Side-chain substitutions in a nanobody against a universal stress protein

The site on this target, a universal stress protein from Betaproteobacteria, mixes nonpolar side chains with lysines and acidic residues across helices and β-strands. A binder must cover the oily patches while making up for the water it strips from charged groups and backbone. No binding was measured; every structure and effect described here is a computed prediction.

Target sequence: MPCVRTIKGGRMFKSILIPTDGSKLSDQAVRQGLQLAKSLGAKVVALHVTAPFHVLAASAAALTETREQSEKGAAEFSKRIFDVIAGMAREAGVACTCHSHSGEHVWQEIIMAAEKFGCDAICMASHGRRGIGAVLIGSETVKVLTHSKIPVLVVR

Starting nanobody: QVQLQESGGGLVQAGGSLRLSCAASGGTFSRYTMGWFRQAPGKEREFVAASNSIGGSTYYADSVRGRFTISRDNAKNTVYLEMNSLKPEDTAVYYCAADTYWIYTDDPFDGADFWGQGTQVTVSS

Predicted starting complex, target first:
Amino acid sequence: MPCVRTIKGGRMFKSILIPTDGSKLSDQAVRQGLQLAKSLGAKVVALHVTAPFHVLAASAAALTETREQSEKGAAEFSKRIFDVIAGMAREAGVACTCHSHSGEHVWQEIIMAAEKFGCDAICMASHGRRGIGAVLIGSETVKVLTHSKIPVLVVR
Amino acid sequence: QVQLQESGGGLVQAGGSLRLSCAASGGTFSRYTMGWFRQAPGKEREFVAASNSIGGSTYYADSVRGRFTISRDNAKNTVYLEMNSLKPEDTAVYYCAADTYWIYTDDPFDGADFWGQGTQVTVSS
Repeated sequence: MPCVRTIKGGRMFKSILIPTDGSKLSDQAVRQGLQLAKSLGAKVVALHVTAPFHVLAASAAALTETREQSEKGAAEFSKRIFDVIAGMAREAGVACTCHSHSGEHVWQEIIMAAEKFGCDAICMASHGRRGIGAVLIGSETVKVLTHSKIPVLVVR
Repeated sequence: QVQLQESGGGLVQAGGSLRLSCAASGGTFSRYTMGWFRQAPGKEREFVAASNSIGGSTYYADSVRGRFTISRDNAKNTVYLEMNSLKPEDTAVYYCAADTYWIYTDDPFDGADFWGQGTQVTVSS
């Protein structure tokens, strides 16, 4: 198309937040988000939101588990997720940093992390680990869409 | 509100040692990633060392690896930087920093939610 006008100053997004919970859907969102970042010359910030200890203790009969043991387990889980993501980013040639944060409300954590790390877009799955596999959008994704001040790409 | 106060800075001869302390008040110290940064005159502030909140992993800038050791005492809400084999290039204001995010092993500690006032370290030749 010889008529395409050159857009001066060009890059749309510089830093993309990609939340993950280790699910197949979030892995697909990570893969697609990394490809988008590569195409745009953007960096990626991966975020894993973990449940706080008091939430985990209320839902599990972990009679011998301390706060310290529970938080260490969450960090080990985050590390396993991030080892995979860091590998994907290296293969794609995309600069990527990975962070986890404990919070009760995943959608709030996503929005706060985007602000903290100066992300100008969010790329996330339509559902998390508790998704039903339908075409419906999960409740955390709906809340991010509702409350985000920056563009959100939802990956199916 | 988290407040951070550094101490232990001073003048030391090259090859000498110092131990910096950073006392934290407010908040839940054990849940923070604690770190040290430094700023020499006319230069940008640079990362020195960090101690992750969970798992106790430690990370160091290449320029200090093997000479500096970060440690923390959660019972005293204090983080330490033991600096050995000091060089004139280590002269800077050293800042304590705290962040609520857990940092993946290979990532830089790029910023922090809370900062101390700084303590001067001067290494004479």

Residues are numbered sequentially along each chain, not by an antibody scheme. The nanobody makes most of its contacts through CDR3. Each mutant is built on and compared with the baseline, the best design so far.

1. The first mutant has valine in place of Ile54 (CDR2) and aspartate in place of Trp102 (CDR3). Ile54 rests on target Glu71, Lys72 and Ala75; Trp102 covers target Ala75, Lys79, Phe82 and Ser100. Predicted affinity is essentially unchanged, and the baseline stays. Val54 moves to target Ser78, Lys79 and Phe82, while Asp102 retains only a backbone hydrogen bond to target Ser100. The tryptophan may be dispensable, or the relocated valine may compensate.

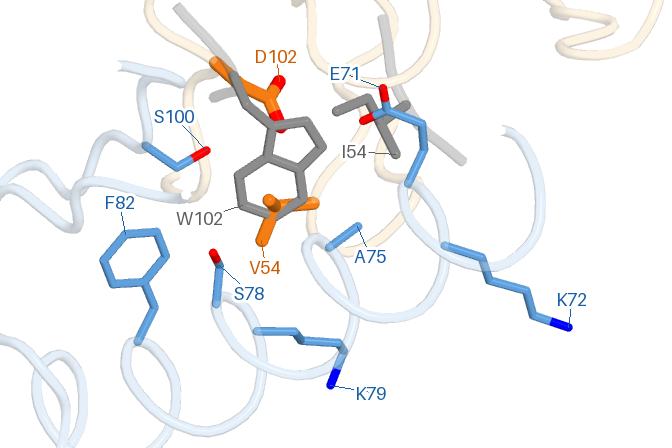
Substitutions Trp102Asp and Ile54Val near target Glu71, Lys79, Phe82 and Ser100, with old side chains gray, new ones orange and target residues blue. Dashes in these pictures mark polar contacts in a single prediction; only those that persist from model to model count as bonds in the text.

2. Proline goes in place of Asp110, a CDR3 residue with no persistent target contact. Predicted affinity rises, and this mutant becomes the baseline. Pro110 lies against target Phe117. Its nonpolar ring probably suits an aromatic neighbor better than a carboxylate does, and it may also stiffen the loop.

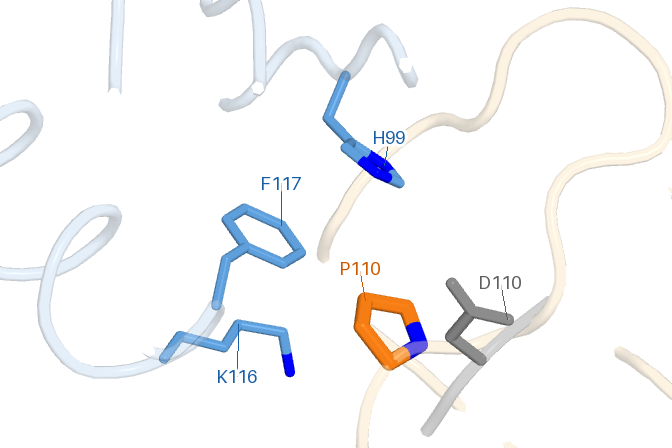
Asp110Pro with target His99, Lys116 and Phe117.

3. This mutant carries phenylalanine in place of Trp102, which reaches target Ala75, Lys79 and Phe82, and serine in place of Pro110, which touches target Phe117. The predicted effect is neutral, so neither is kept. Phe102 holds on to Ala75 and the backbone bond to target Ser100, but Ser110 loses contact. Binder Tyr104 shifts from target Asp83 toward Ser78, His99 and Ser100, possibly offsetting the losses.

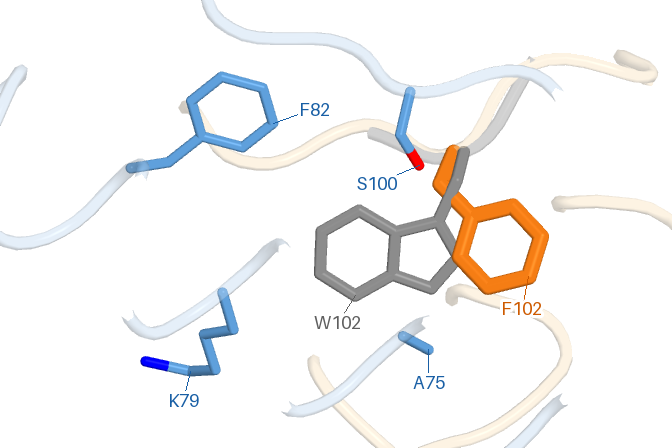
Trp102Phe with target Ala75, Lys79, Phe82 and Ser100.

4. Valine is put in place of Phe29, a CDR1 residue without steady target contact, and lysine in place of Trp102, which lies over target Ala75, Lys79 and Phe82. The mutant is predicted to bind better, and both substitutions enter the baseline. Val29 stays off the target, and Lys102 keeps just the backbone bond to target Ser100. Binder Tyr101 gains target Leu47, and binder Tyr104 trades Asp83 for Ser78 and His99. The loop may settle better against the strands, but neither substitution can be credited alone.

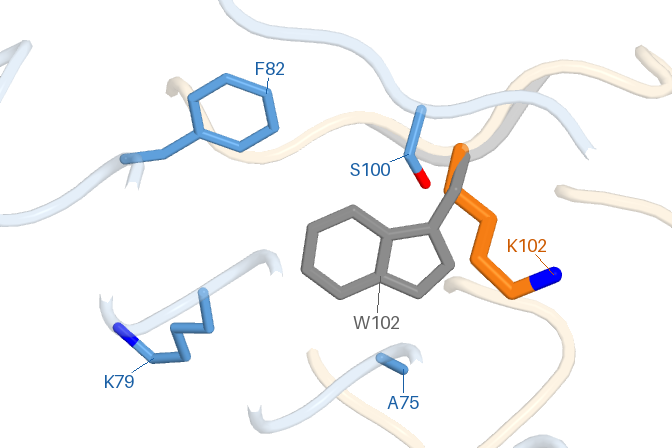
Trp102Lys with target Ala75, Lys79, Phe82 and Ser100.

5. Two CDR3 rings are altered, with phenylalanine in place of Tyr101 and valine in place of Phe109. Tyr101 sits among target Leu47, His101, Ala113, Lys116 and Phe117, and Phe109 touches Phe117. Predicted affinity holds level, and the baseline stands. Both new residues keep the same partners, suggesting that the tyrosine hydroxyl contributes little.

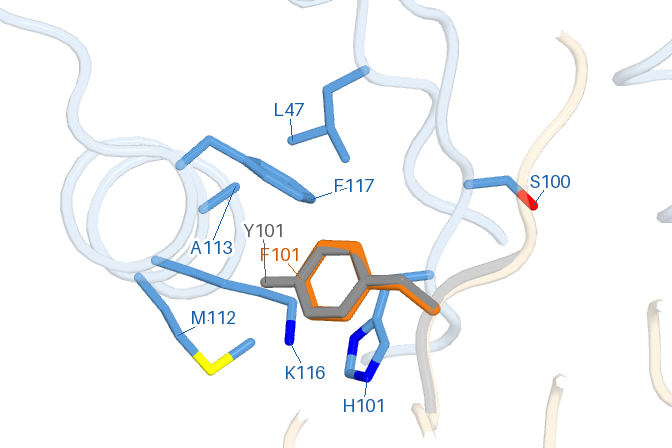
Tyr101Phe with target Leu47, His101, Ala113, Lys116 and Phe117.

6. The next mutant has serine in place of binder Thr100, which hydrogen-bonds to target His101, and leucine in place of Tyr101, which occupies the pocket between target Leu47 and Phe117. Predicted affinity falls sharply, and the pair is dropped. No reliable binding mode emerges, so new contacts cannot be read. Leucine may be a poor match for the space a flat ring fills, although the serine could share responsibility.

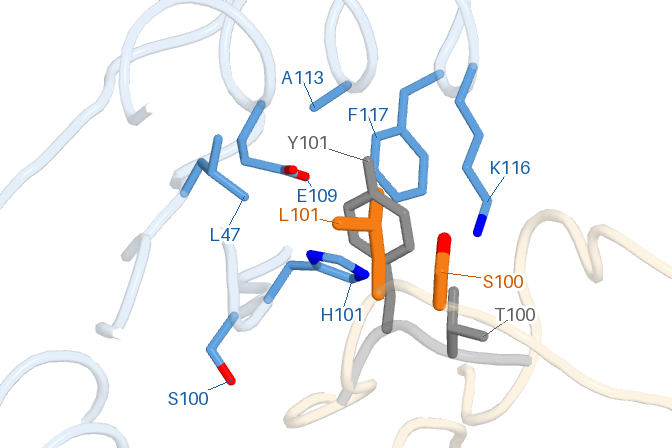
Tyr101Leu and Thr100Ser with target Leu47, His101, Lys116 and Phe117.

7. In CDR3, threonine goes in place of Ile103, which only grazes target Cys98 and His99, and proline in place of Tyr104. That tyrosine lies against target Ser78, Lys79, Phe82 and His99, and hydrogen-bonds to Ser100 and, backbone to backbone, to Cys98. The predicted effect is strongly negative, and neither is retained. Thr103 bonds to the Cys98 backbone, but Pro104 touches only Phe82, and binder Ile54 leaves its helix. Proline lacks both the aromatic ring and a backbone NH, making it the likelier cause.

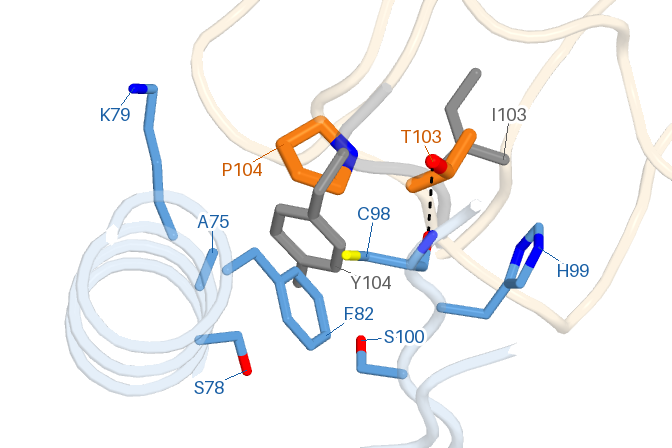
Tyr104Pro and Ile103Thr with target Ser78, Phe82, Cys98 and Ser100.

8. The sole substitution is glutamine in place of Tyr101, the ring flanked by target Leu47, His101, Ala113 and Phe117. This mutant is predicted to bind much worse and is discarded. Its placement on the target is uncertain. A flexible polar amide presumably cannot replace an aromatic ring in this largely nonpolar pocket.

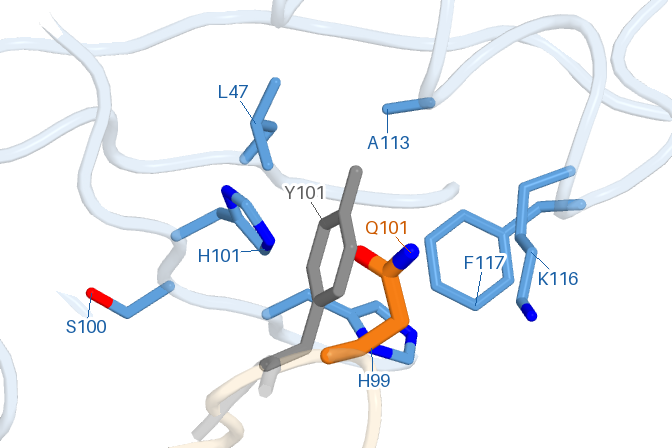
Tyr101Gln with target Leu47, His101, Ala113 and Phe117.

9. Isoleucine is introduced in place of Asp113, a CDR3 residue that forms a salt bridge with target Lys116. Predicted affinity is far lower, so the aspartate stays. Ile113 finds no lasting partner, binder Ile54 loses target Glu71 and Lys72, and binder Tyr101 loses Leu47. Despite new contacts from binder Arg31 and Asp107, the charge pair appears important for holding the nanobody in position.

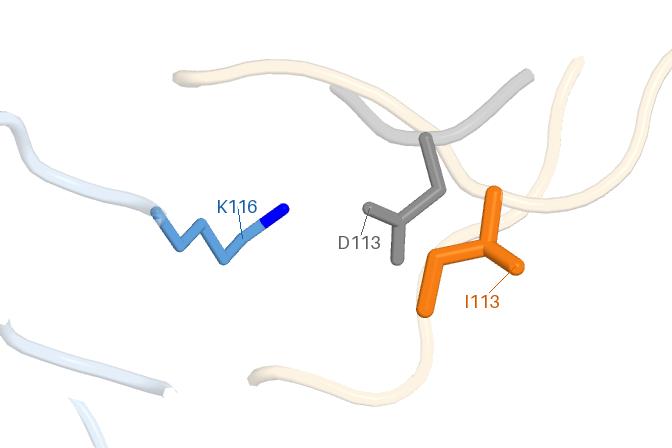
Asp113Ile with target Lys116.

10. Two side chains grow, with glutamate in place of Asp99, the other CDR3 acid paired with target Lys116, and tryptophan in place of Tyr101, in the pocket beside target Phe117. The mutant is inferior by the predicted score and is set aside. Glu99 preserves the salt bridge, and Trp101 adds target Met112 and a hydrogen bond to His101, while binder Phe109 loses Phe117. These contacts do not readily explain the decline; either larger residue might strain the loop.

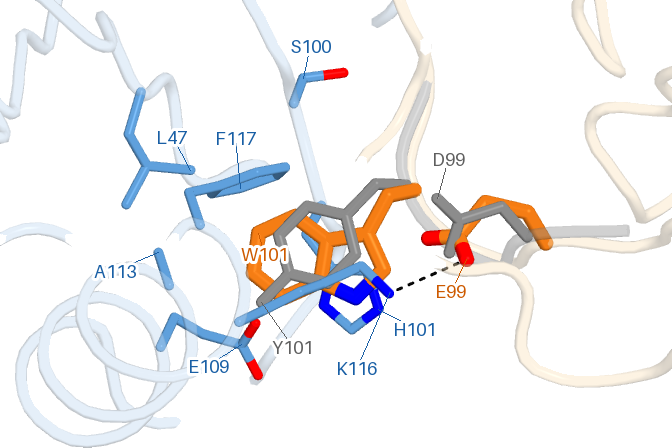
Tyr101Trp and Asp99Glu with target Leu47, His101, Lys116 and Phe117.

11. This mutant has valine in place of Tyr101, which contacts target Leu47 and Phe117, and phenylalanine in place of Tyr104, which touches target Phe82 and hydrogen-bonds to Ser100. Predicted affinity falls steeply, and the baseline is kept. The complex cannot be modelled with confidence. Valine is probably too small for the pocket, but the cost of removing the Tyr104 hydroxyl cannot be separated out.

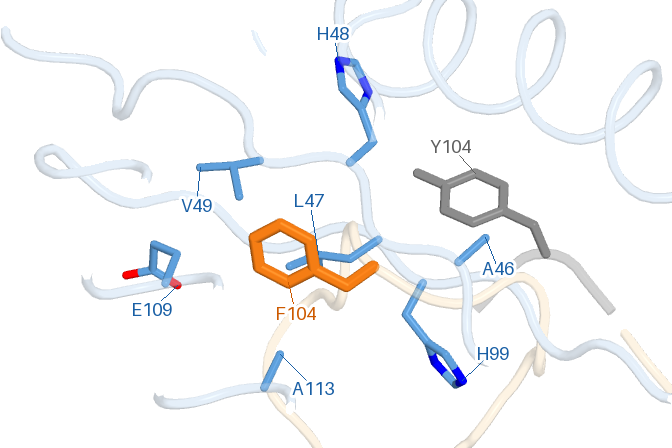
Tyr104Phe, with the mutant laid onto the earlier design's pose, and target Leu47, His48, Val49 and His99.

12. Asparagine stands in place of Asp99, one of the salt-bridge partners of target Lys116. Predicted affinity is lower, and the substitution is not adopted. Asn99 scarcely reaches the lysine. Because the two residues are nearly the same shape, the loss most likely reflects the missing negative charge.

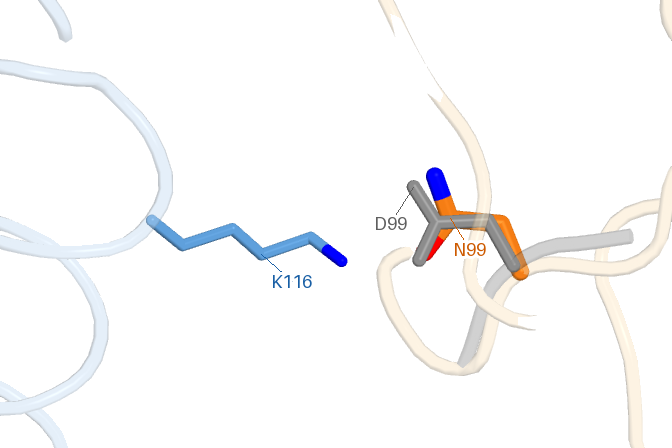
Asp99Asn with target Lys116.

13. Leucine in place of Ile54, which rests on target Glu71 and Lys72, is combined with valine in place of Tyr101, which lies between target Leu47 and Phe117. The mutant is predicted to bind far worse and is not carried forward. It yields no dependable pose. Val101 is shared with mutant 11, which points to the lost ring, though the effect of Leu54 remains unknown.

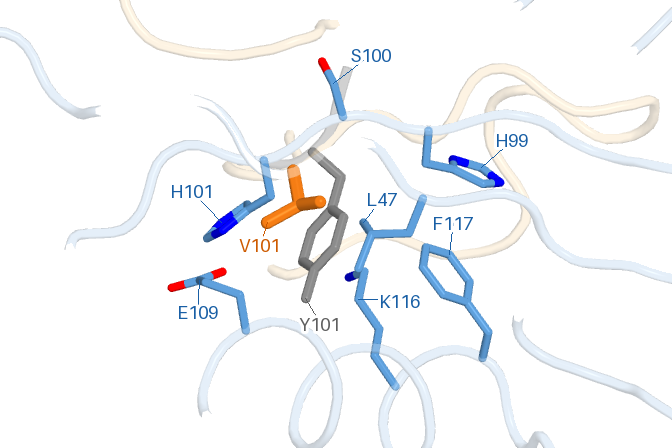
Tyr101Val, with the mutant laid onto the earlier design's pose, and target Leu47, His101, Lys116 and Phe117.

14. Here aspartate goes in place of Tyr101, the occupant of the pocket beside target Leu47 and Phe117, and asparagine in place of Gly111, a CDR3 residue that just brushes target Lys116. The predicted effect is heavily negative, leaving the baseline as it is. Asp101 bonds to target His101 and pairs with Lys116 but abandons Leu47, Ala113 and Phe117, and binder Thr100 loses its hydrogen bond. Asn111 bonds to the Lys116 backbone and touches Phe117. The new polar contacts apparently cannot repay the lost packing.

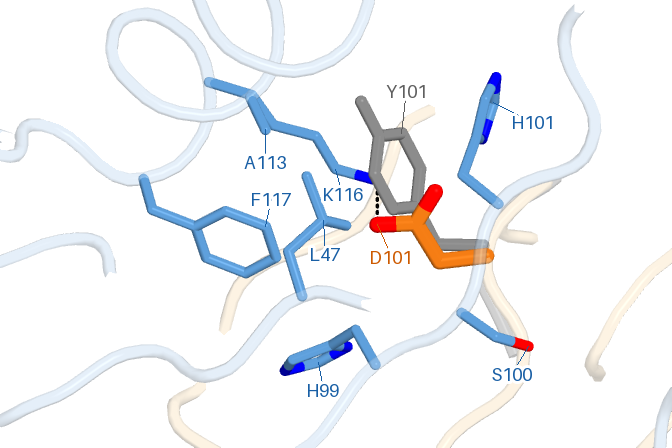
Tyr101Asp with target Leu47, His101, Lys116 and Phe117.

15. Asparagine in place of Gly111, which has only marginal contact with target Lys116, is now the only substitution. Predicted affinity is higher, and the mutant becomes the baseline. Asn111 hydrogen-bonds to both the backbone and side chain of Lys116 and lies against target Phe117. Binder Phe109 moves from Phe117 to target Lys43, Val45 and Thr97. The amide seems to supply bonds that glycine cannot, and the result implicates Asp101 in the decline of mutant 14.

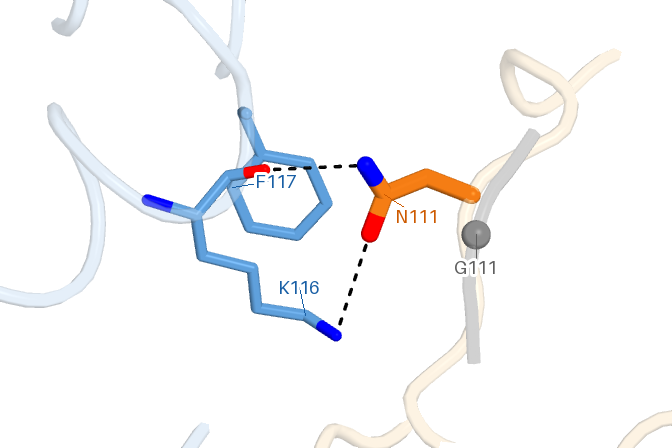
Gly111Asn with target Lys116 and Phe117.

16. Glutamine in place of Tyr101 is tested on the new baseline, where the ring touches target Leu47, His99, His101, Ala113, Lys116 and Phe117. Predicted affinity falls by a wide margin, and tyrosine is retained. Again no trustworthy pose results, so the bonds from Asn111 do not appear to make up for the ring.

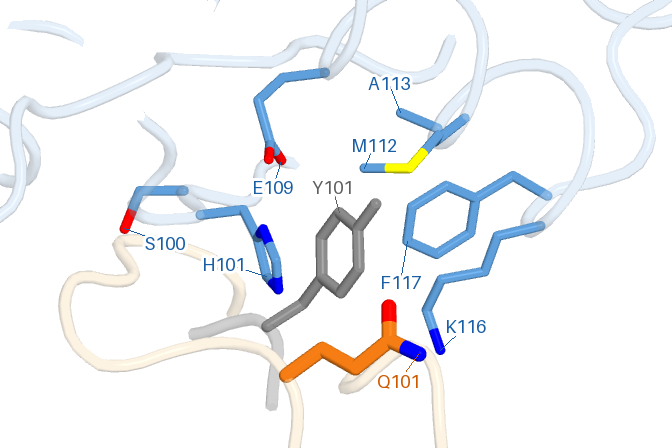
Tyr101Gln, with the mutant laid onto the earlier design's pose, and target His101, Ala113, Lys116 and Phe117.

The best design overall is mutant 15, which carries Val29, Lys102, Pro110 and Asn111. It is predicted to bind far better than the starting nanobody, and its interface is modelled with confidence.

Final nanobody: QVQLQESGGGLVQAGGSLRLSCAASGGTVSRYTMGWFRQAPGKEREFVAASNSIGGSTYYADSVRGRFTISRDNAKNTVYLEMNSLKPEDTAVYYCAADTYKIYTDDPFPNADFWGQGTQVTVSS

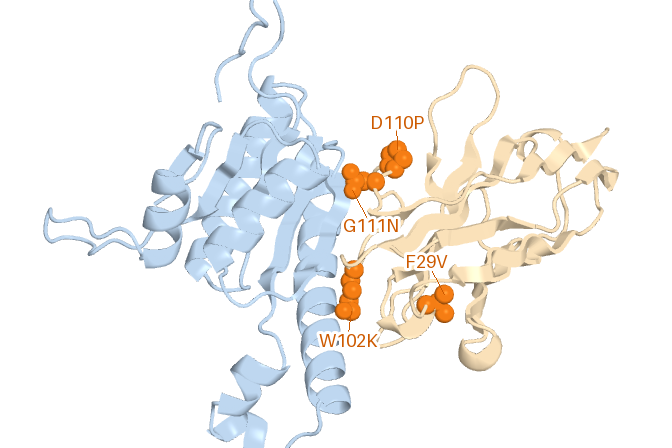
The whole final complex, with the target pale blue, the binder pale orange and side chains that differ from the start as orange spheres.

Against this target, the predictions favor a six-membered aromatic ring at binder position 101, in the pocket formed by target Leu47, His101, Ala113 and Phe117. Tyrosine serves, and phenylalanine appears to as well. Every mutant with an aliphatic, polar or acidic residue there is predicted to bind much worse, and tryptophan, tested only with Glu99, offers no gain. The predictions also favor surrounding target Lys116 with aspartates at binder positions 99 and 113 and asparagine at 111; neutralizing either acid is best avoided.

Along the target strand, the favored design keeps backbone hydrogen bonds from binder position 102 to Ser100 and from 104 to Cys98. The side chain at 102 seems flexible in identity, whereas 104 is best left as tyrosine, covering target Phe82, and proline there is to be avoided. Binder position 110 is predicted to do better with proline than aspartate, although its contact with target Phe117 does not persist in the final model.